# Designing a minibinder for an archaeal cyclophilin-like protein

The target was a cyclophilin TM1367-like domain-containing protein from Archaea.

Target sequence: MTKKIKIIIKSAKIELNAELYDTETAKKVWEILPFTSSINTWGQEIYYDIPLSPKLSLEPDARANMEVGEIGYWDVGNCMCVFWGKTPASSGDKPVAASPVNVFGKVLDDATVLDAVSGGQEIIVEKNE

Starting binder sequence: QRKPKGEIKLTDDEIEEALEVYRETGDFYATLKYAAERFYGEDYSADDAIRVADQLKAALAAQ

Here is the predicted structure of the unmutated complex.
Amino acid sequence: MTKKIKIIIKSAKIELNAELYDTETAKKVWEILPFTSSINTWGQEIYYDIPLSPKLSLEPDARANMEVGEIGYWDVGNCMCVFWGKTPASSGDKPVAASPVNVFGKVLDDATVLDAVSGGQEIIVEKNE
Amino acid sequence: QRKPKGEIKLTDDEIEEALEVYRETGDFYATLKYAAERFYGEDYSADDAIRVADQLKAALAAQ
């Protein structure tokens, strides 16, 4: 059964459906849902603290080269990330994380709606069961 | 010395210290973790780490 989540930024009128991959990171994040946090932006990436303790280690398949809509866990910052385009680390049009992340899901809807967000906005992540 | 919370700029000496770690390891991920912990403490924030990453990448691009 594929785990589904909803990512909500009410102030930007955004609700995104996403699915989680079958990874240890996804399993741990699923266990702490729902949560609220406050987003930060880094180019066309949002990142936000999550109530995960202890921090997870990088998985063997962690990577910095992302695809539009992918969801990662950045162990350096103990945060969840959503990528939808160029970041300051990108050399081309594709998303690049600051350093490798555990990739554990993807947005199913059009992620470029995230262009409308600003730092400090509230984000809600919840199970979509 | 640890930086005060909220301090966003690394000094030239701090950047050079981190770049030496990068030259020795060839590993930006290891360098970033080293620098974030070294300059902001084990309890550094994600914002601290991003600011370190931005500054180190800029310094590397300038060489």

All structures and outcomes here were predicted computationally and have not been tested by experiment.

## The faces of binder helices 2 and 3

With Y29L/A46G, the predicted hold of the binder on the target loosened relative to the starting design, the first incumbent. In helix 2, binder Tyr29 had packed against target Leu58, Asp75, Val76, Ser99 and Pro100 and hydrogen-bonded to Asp75. In helix 3, binder Ala46 had rested on target Tyr47 and Gly77. Leucine lacks the hydroxyl and glycine gives up a methyl group, so either could explain why no reliable pose emerged.

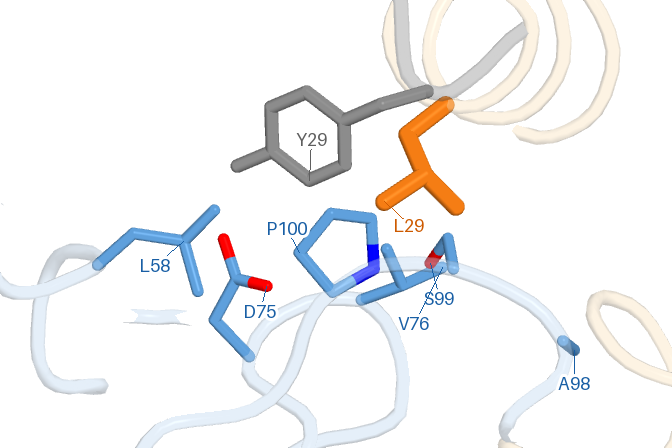
Y29L overlaid on the earlier pose near target Leu58, Asp75 and Pro100, with the old side chain gray, the new one orange and target residues blue. Throughout, dashed lines are the polar contacts of just the one model drawn; a bond that most other predictions lack is treated as absent in the text.

Per the model, A46V/A53T probably lowered affinity, and the incumbent stayed. Binder Ala53, also in helix 3, had only grazed target Ala98. Both swaps introduced β-branched residues, which suit helices less well than alanine, but the complex was too uncertain to reveal a cause.

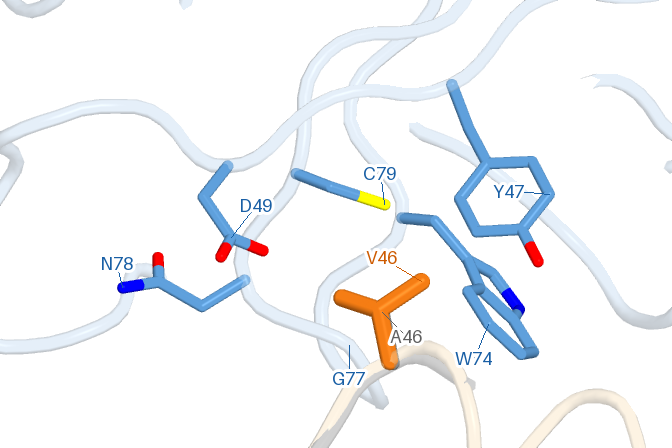
A46V overlaid on the earlier pose beside target Tyr47, Gly77 and Cys79.

What Y29W/A46V produced was weaker predicted binding, with no dependable pose, and it was set aside. Tryptophan is larger than binder Tyr29 and lacks the hydroxyl available to target Asp75. Valine at binder position 46 might equally have been responsible.

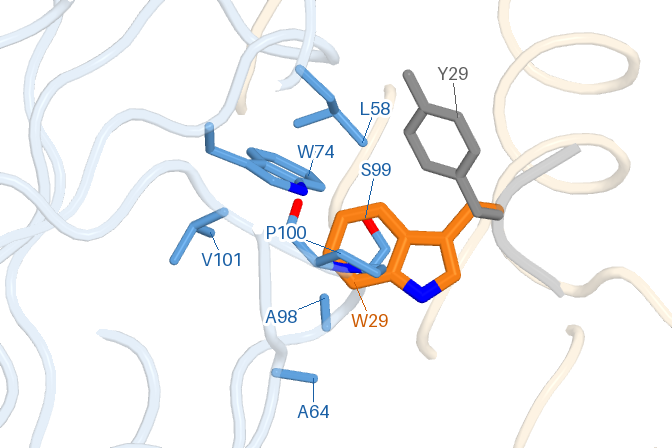
Y29W overlaid on the earlier pose among target Leu58, Ser99 and Pro100.

With F28Y/A53L, the modelled hold loosened, leaving the incumbent in place. Binder Phe28 in helix 2 and Ala53 had each just brushed target Ala98. Both swaps added bulk, but the new binder could not be placed with confidence, and such faint earlier contacts explained little.

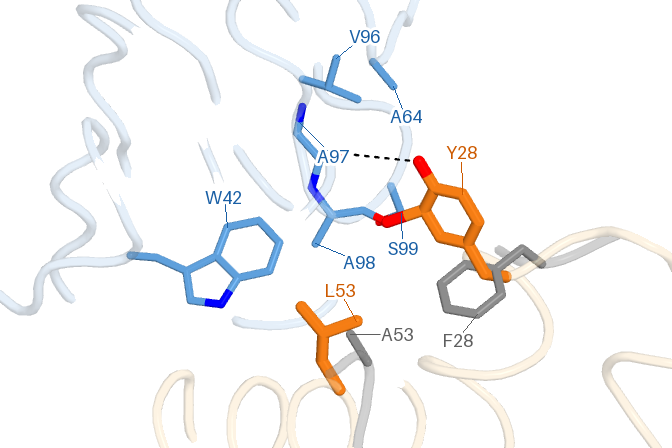
F28Y/A53L near target Trp42, Ala98 and Ser99.

## Around target Lys55 and Asp75

Per the model, E42D/Y44M probably boosted affinity, and this design became the incumbent. Both positions lay in the binder loop before helix 3. Glu42 had made no lasting contact, whereas the shorter Asp42 formed a salt bridge with target Lys55. Binder Tyr44 had packed on target Val76 and hydrogen-bonded to its backbone; Met44 merely skimmed Val76 and Gly77.

Elsewhere, binder Lys33 gained a salt bridge with target Asp75, while coming near the like charge of Lys55. Binder Ala46 gained a backbone hydrogen bond to target Asp49 but left Gly77, and binder Lys57 stopped packing on target Ala98. The new polar contacts plausibly outweighed the losses, though neither swap was tested alone.

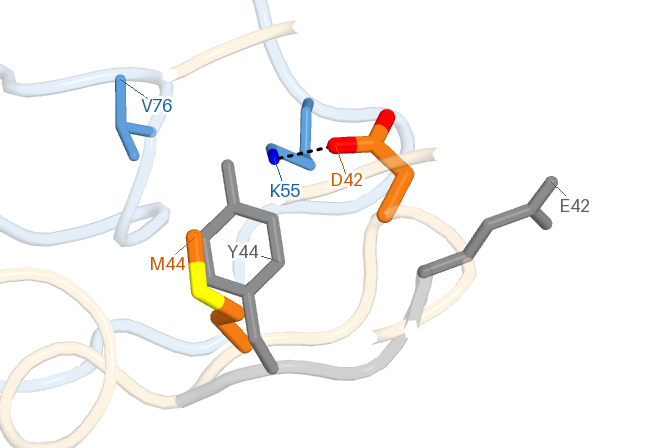
E42D/Y44M beside target Lys55 and Val76.

What K33G/A53G produced was much weaker predicted binding, so the incumbent remained. Removing the Lys33 side chain from helix 2 ruled out its salt bridge with target Asp75, and binder Ala53 had lightly touched target Trp74 and Ala98. Glycine also tends to destabilize helices, which may have contributed to the lack of a credible pose.

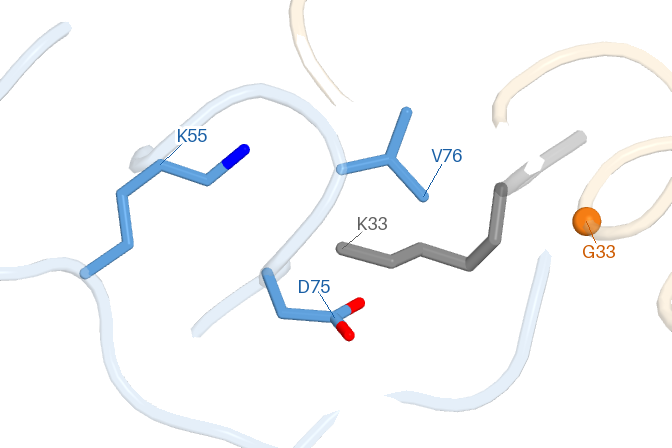
K33G beside target Lys55, Asp75 and Val76.

## Helix 3 and the target's aromatic patch

With D54L, the predicted hold tightened greatly, giving a new incumbent. Binder Asp54 in helix 3 had hydrogen-bonded to target Trp42 in the starting design but by now scarcely reached it. Leu54 packed against that ring, suggesting that nonpolar contact suited the spot better than a carboxylate. Binder Phe28 also settled on target Ser99 and binder Ala53 on target Trp74. Binder Asp42 added a backbone hydrogen bond to target Lys55, while binder Tyr29 lost its packing on target Val76.

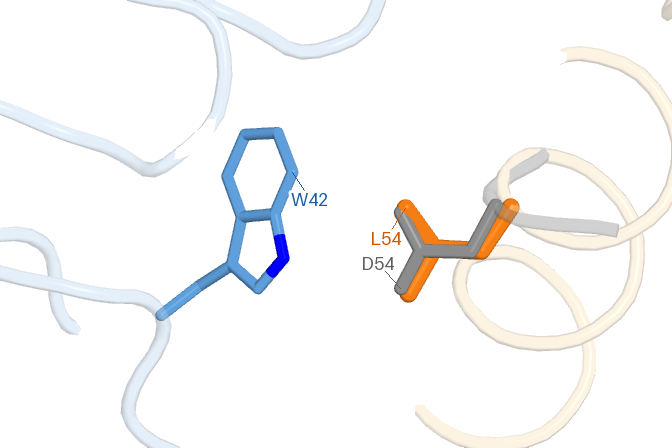
D54L beside target Trp42.

Per the model, A49M probably lowered affinity sharply, and it was not kept. Binder Ala49 in helix 3 had nestled against target Trp74 and Val76. Methionine is also nonpolar, yet it yielded no trustworthy pose. The likely reason was that the space between helix and target could not accept a long side chain.

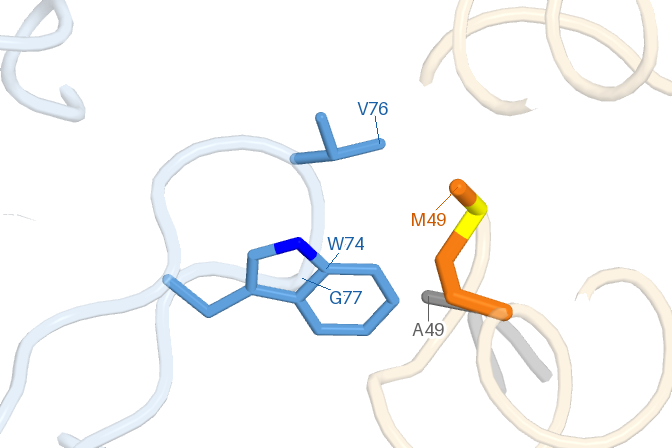
A49M beside target Trp74, Val76 and Gly77.

What S45R/I50R produced was tighter predicted binding, and this design took over as incumbent. Binder Ser45, in the loop, had made only glancing contact with target Asp49 and Gly77; Arg45 formed a salt bridge with Asp49. In helix 3, binder Ile50 had packed on target Trp42, Tyr47 and Trp74. Arg50 kept those contacts, reached target Ala98 and formed a salt bridge with target Glu45.

Arginine can lie along aromatic rings while presenting its charged tip to a carboxylate, which plausibly suited this patch. How the gain divided between the two swaps remained unknown.

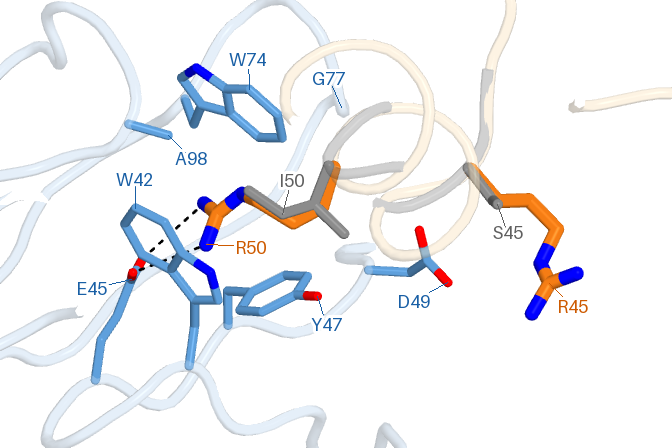
S45R/I50R among target Trp42, Glu45, Tyr47, Asp49 and Trp74.

With A49Q/R50S, the computed hold loosened greatly, and the incumbent stood. Glutamine put a larger, polar group where binder Ala49 had met target Trp74 and Val76. Serine was too short to replace the ring packing of binder Arg50 and had no charge for target Glu45. Either could account for the uncertain placement.

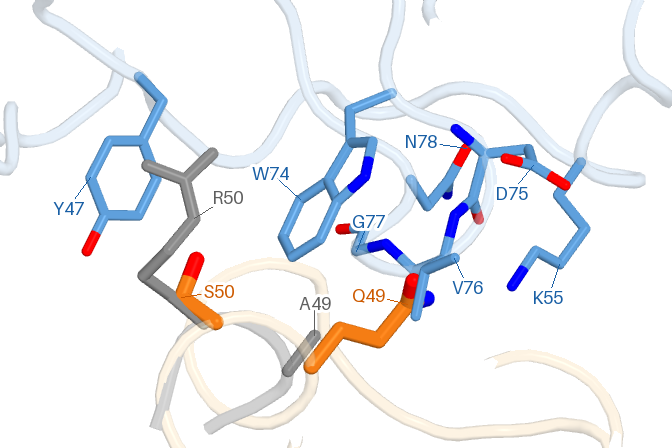
A49Q/R50S overlaid on the earlier pose near target Tyr47, Trp74 and Val76.

Per the model, R50E probably lowered affinity steeply, and it was discarded. This lone swap reversed the charge that had paired with target Glu45, and no convincing complex emerged. Since neutral isoleucine had been tolerated here, the trouble probably went beyond a lost salt bridge: a carboxylate would repel Glu45 and be costly to bury among aromatic rings.

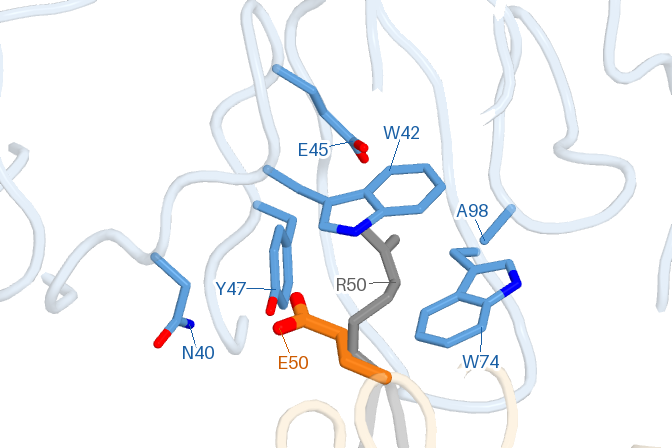
R50E overlaid on the earlier pose among target Trp42, Glu45, Tyr47 and Trp74.

What Y29W/R50Y produced was far weaker predicted binding, and the incumbent was retained. Binder Tyr29 had packed on target Leu58, Asp75 and Pro100 and hydrogen-bonded to Asp75, while binder Arg50 had spanned the aromatic patch to target Glu45. The swaps removed both the original hydroxyl and the positive charge. Without a reliable pose, their effects could not be separated.

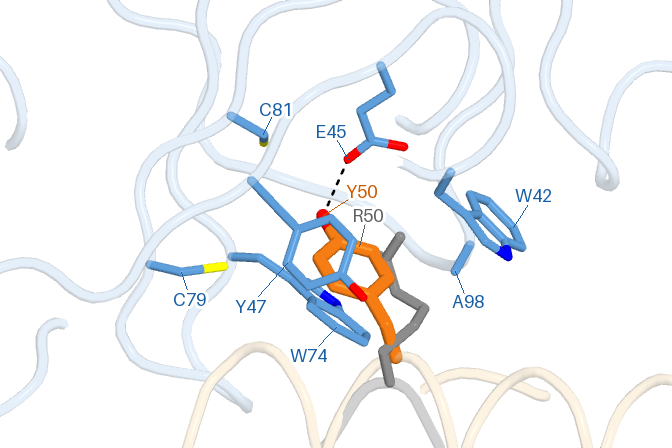
R50Y among target Trp42, Glu45, Tyr47 and Trp74.

## The loop and the flanking helices

With D42L/D47P, the predicted hold loosened markedly, and neither swap was kept. Leucine could not sustain the salt bridge from binder Asp42 to target Lys55. Binder Asp47 had only brushed target Asn40 and Tyr47, but proline might have disturbed the beginning of helix 3. The binder's position became too uncertain to tell which mattered.

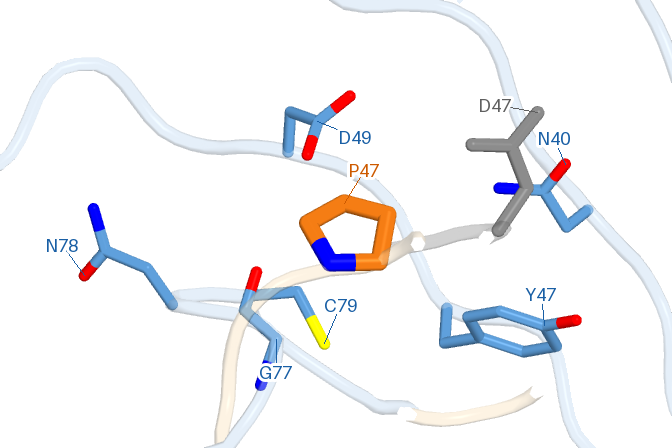
D47P overlaid on the earlier pose near target Asn40, Tyr47 and Asp49.

Per the model, Y29L/R50F probably lowered affinity by a wide margin, so the incumbent stayed. Here a pose was available to inspect. Binder Leu29 retained only target Leu58, losing Pro100 and both the packing and the hydrogen bond to Asp75. Binder Phe50 packed on the same target residues as arginine but made no salt bridge with Glu45.

Binder Asp42 also lost its backbone hydrogen bond to target Lys55. Binder Leu32 gained packing on target Trp74, and binder Lys33 was no longer close to target Lys55, but these changes evidently did not compensate. Together, the swaps suggested that nonpolar packing could not replace well-placed polar contacts.

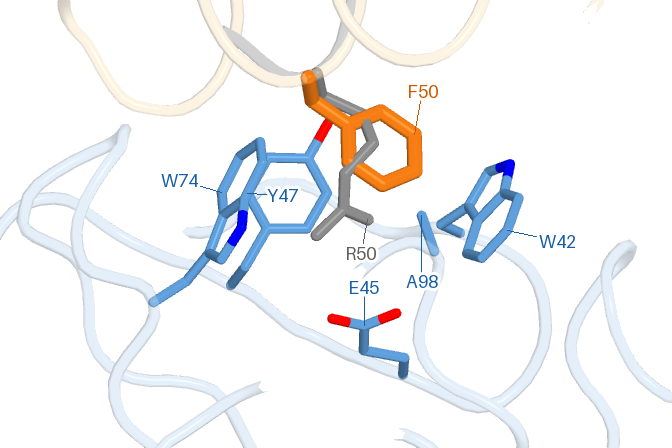
R50F among target Trp42, Glu45, Tyr47, Trp74 and Ala98.

What L32K produced was much weaker predicted binding, with no well-defined pose, and it was dropped. Binder Leu32 in helix 2 had packed on target Val76. Lysine presumably brought a charge into a nonpolar contact, where shedding its water would be costly.

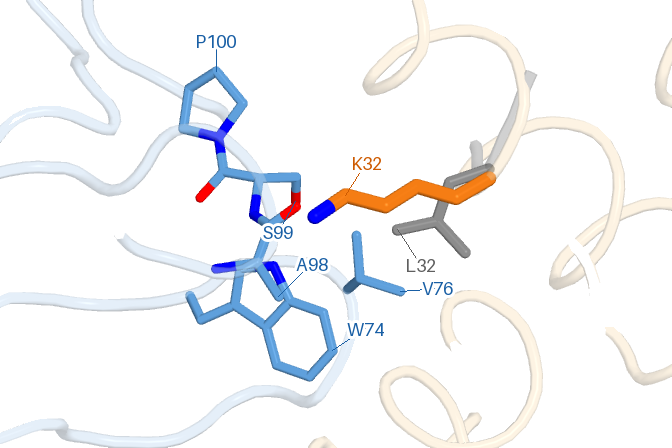
L32K overlaid on the earlier pose near target Trp74 and Val76.

With A46L/D47E, the modelled hold loosened greatly, and the incumbent survived. Binder Ala46 had packed on target Tyr47 and Cys79, with a backbone hydrogen bond to Asp49. Leucine may have crowded this close approach, whereas glutamate only lengthened the lightly engaged binder Asp47. That remained an inference, since the swaps came together and gave no secure pose.

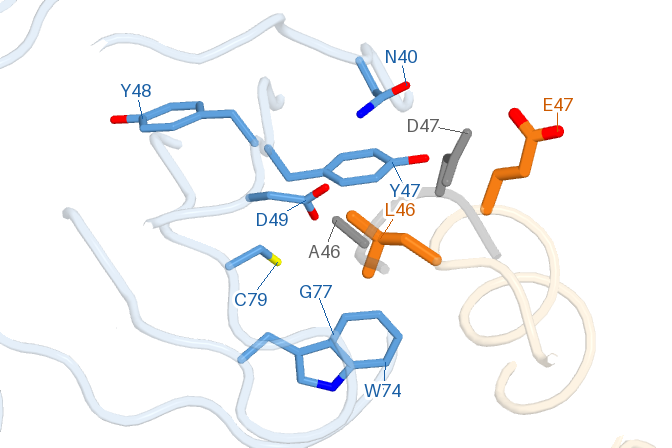
A46L/D47E near target Asn40, Tyr47, Asp49 and Cys79.

## The assembled interface

The best design carried E42D/Y44M/S45R/I50R/D54L. It was predicted to bind far better than the starting design, with a confidently modelled interface.

Final binder sequence: QRKPKGEIKLTDDEIEEALEVYRETGDFYATLKYAAERFYGDDMRADDARRVALQLKAALAAQ

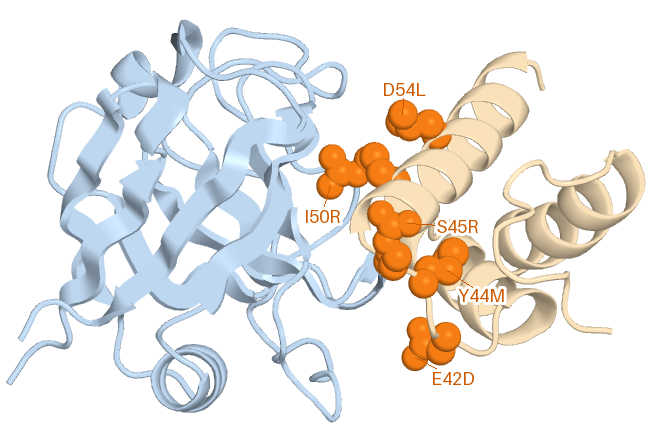
The final complex, with the target pale blue, the binder pale orange and side chains that differ from the start as orange spheres.

The predictions favored covering the target's aromatic patch while pairing with nearby charges. On the binder, that meant leucine at 54 against target Trp42, and arginine at 50 across target Trp42, Tyr47 and Trp74 to Glu45. Binder Arg45, Asp42 and Lys33 paired with target Asp49, Lys55 and Asp75, respectively. Binder Tyr29 supplied a ring and a hydrogen bond to target Asp75, and binder Leu32 a nonpolar partner for target Val76. Binder Phe28 and Lys57 added contacts with target Ser99 and Ala98.

The predictions also favored keeping alanine at binder positions 46, 49 and 53, although only 49 was tested alone. The clearest things to avoid were a long side chain at 49, a negative charge at 50 and lysine at 32. Paired swaps argued, less directly, against replacing binder Tyr29 or putting glycine or proline into the binding helices.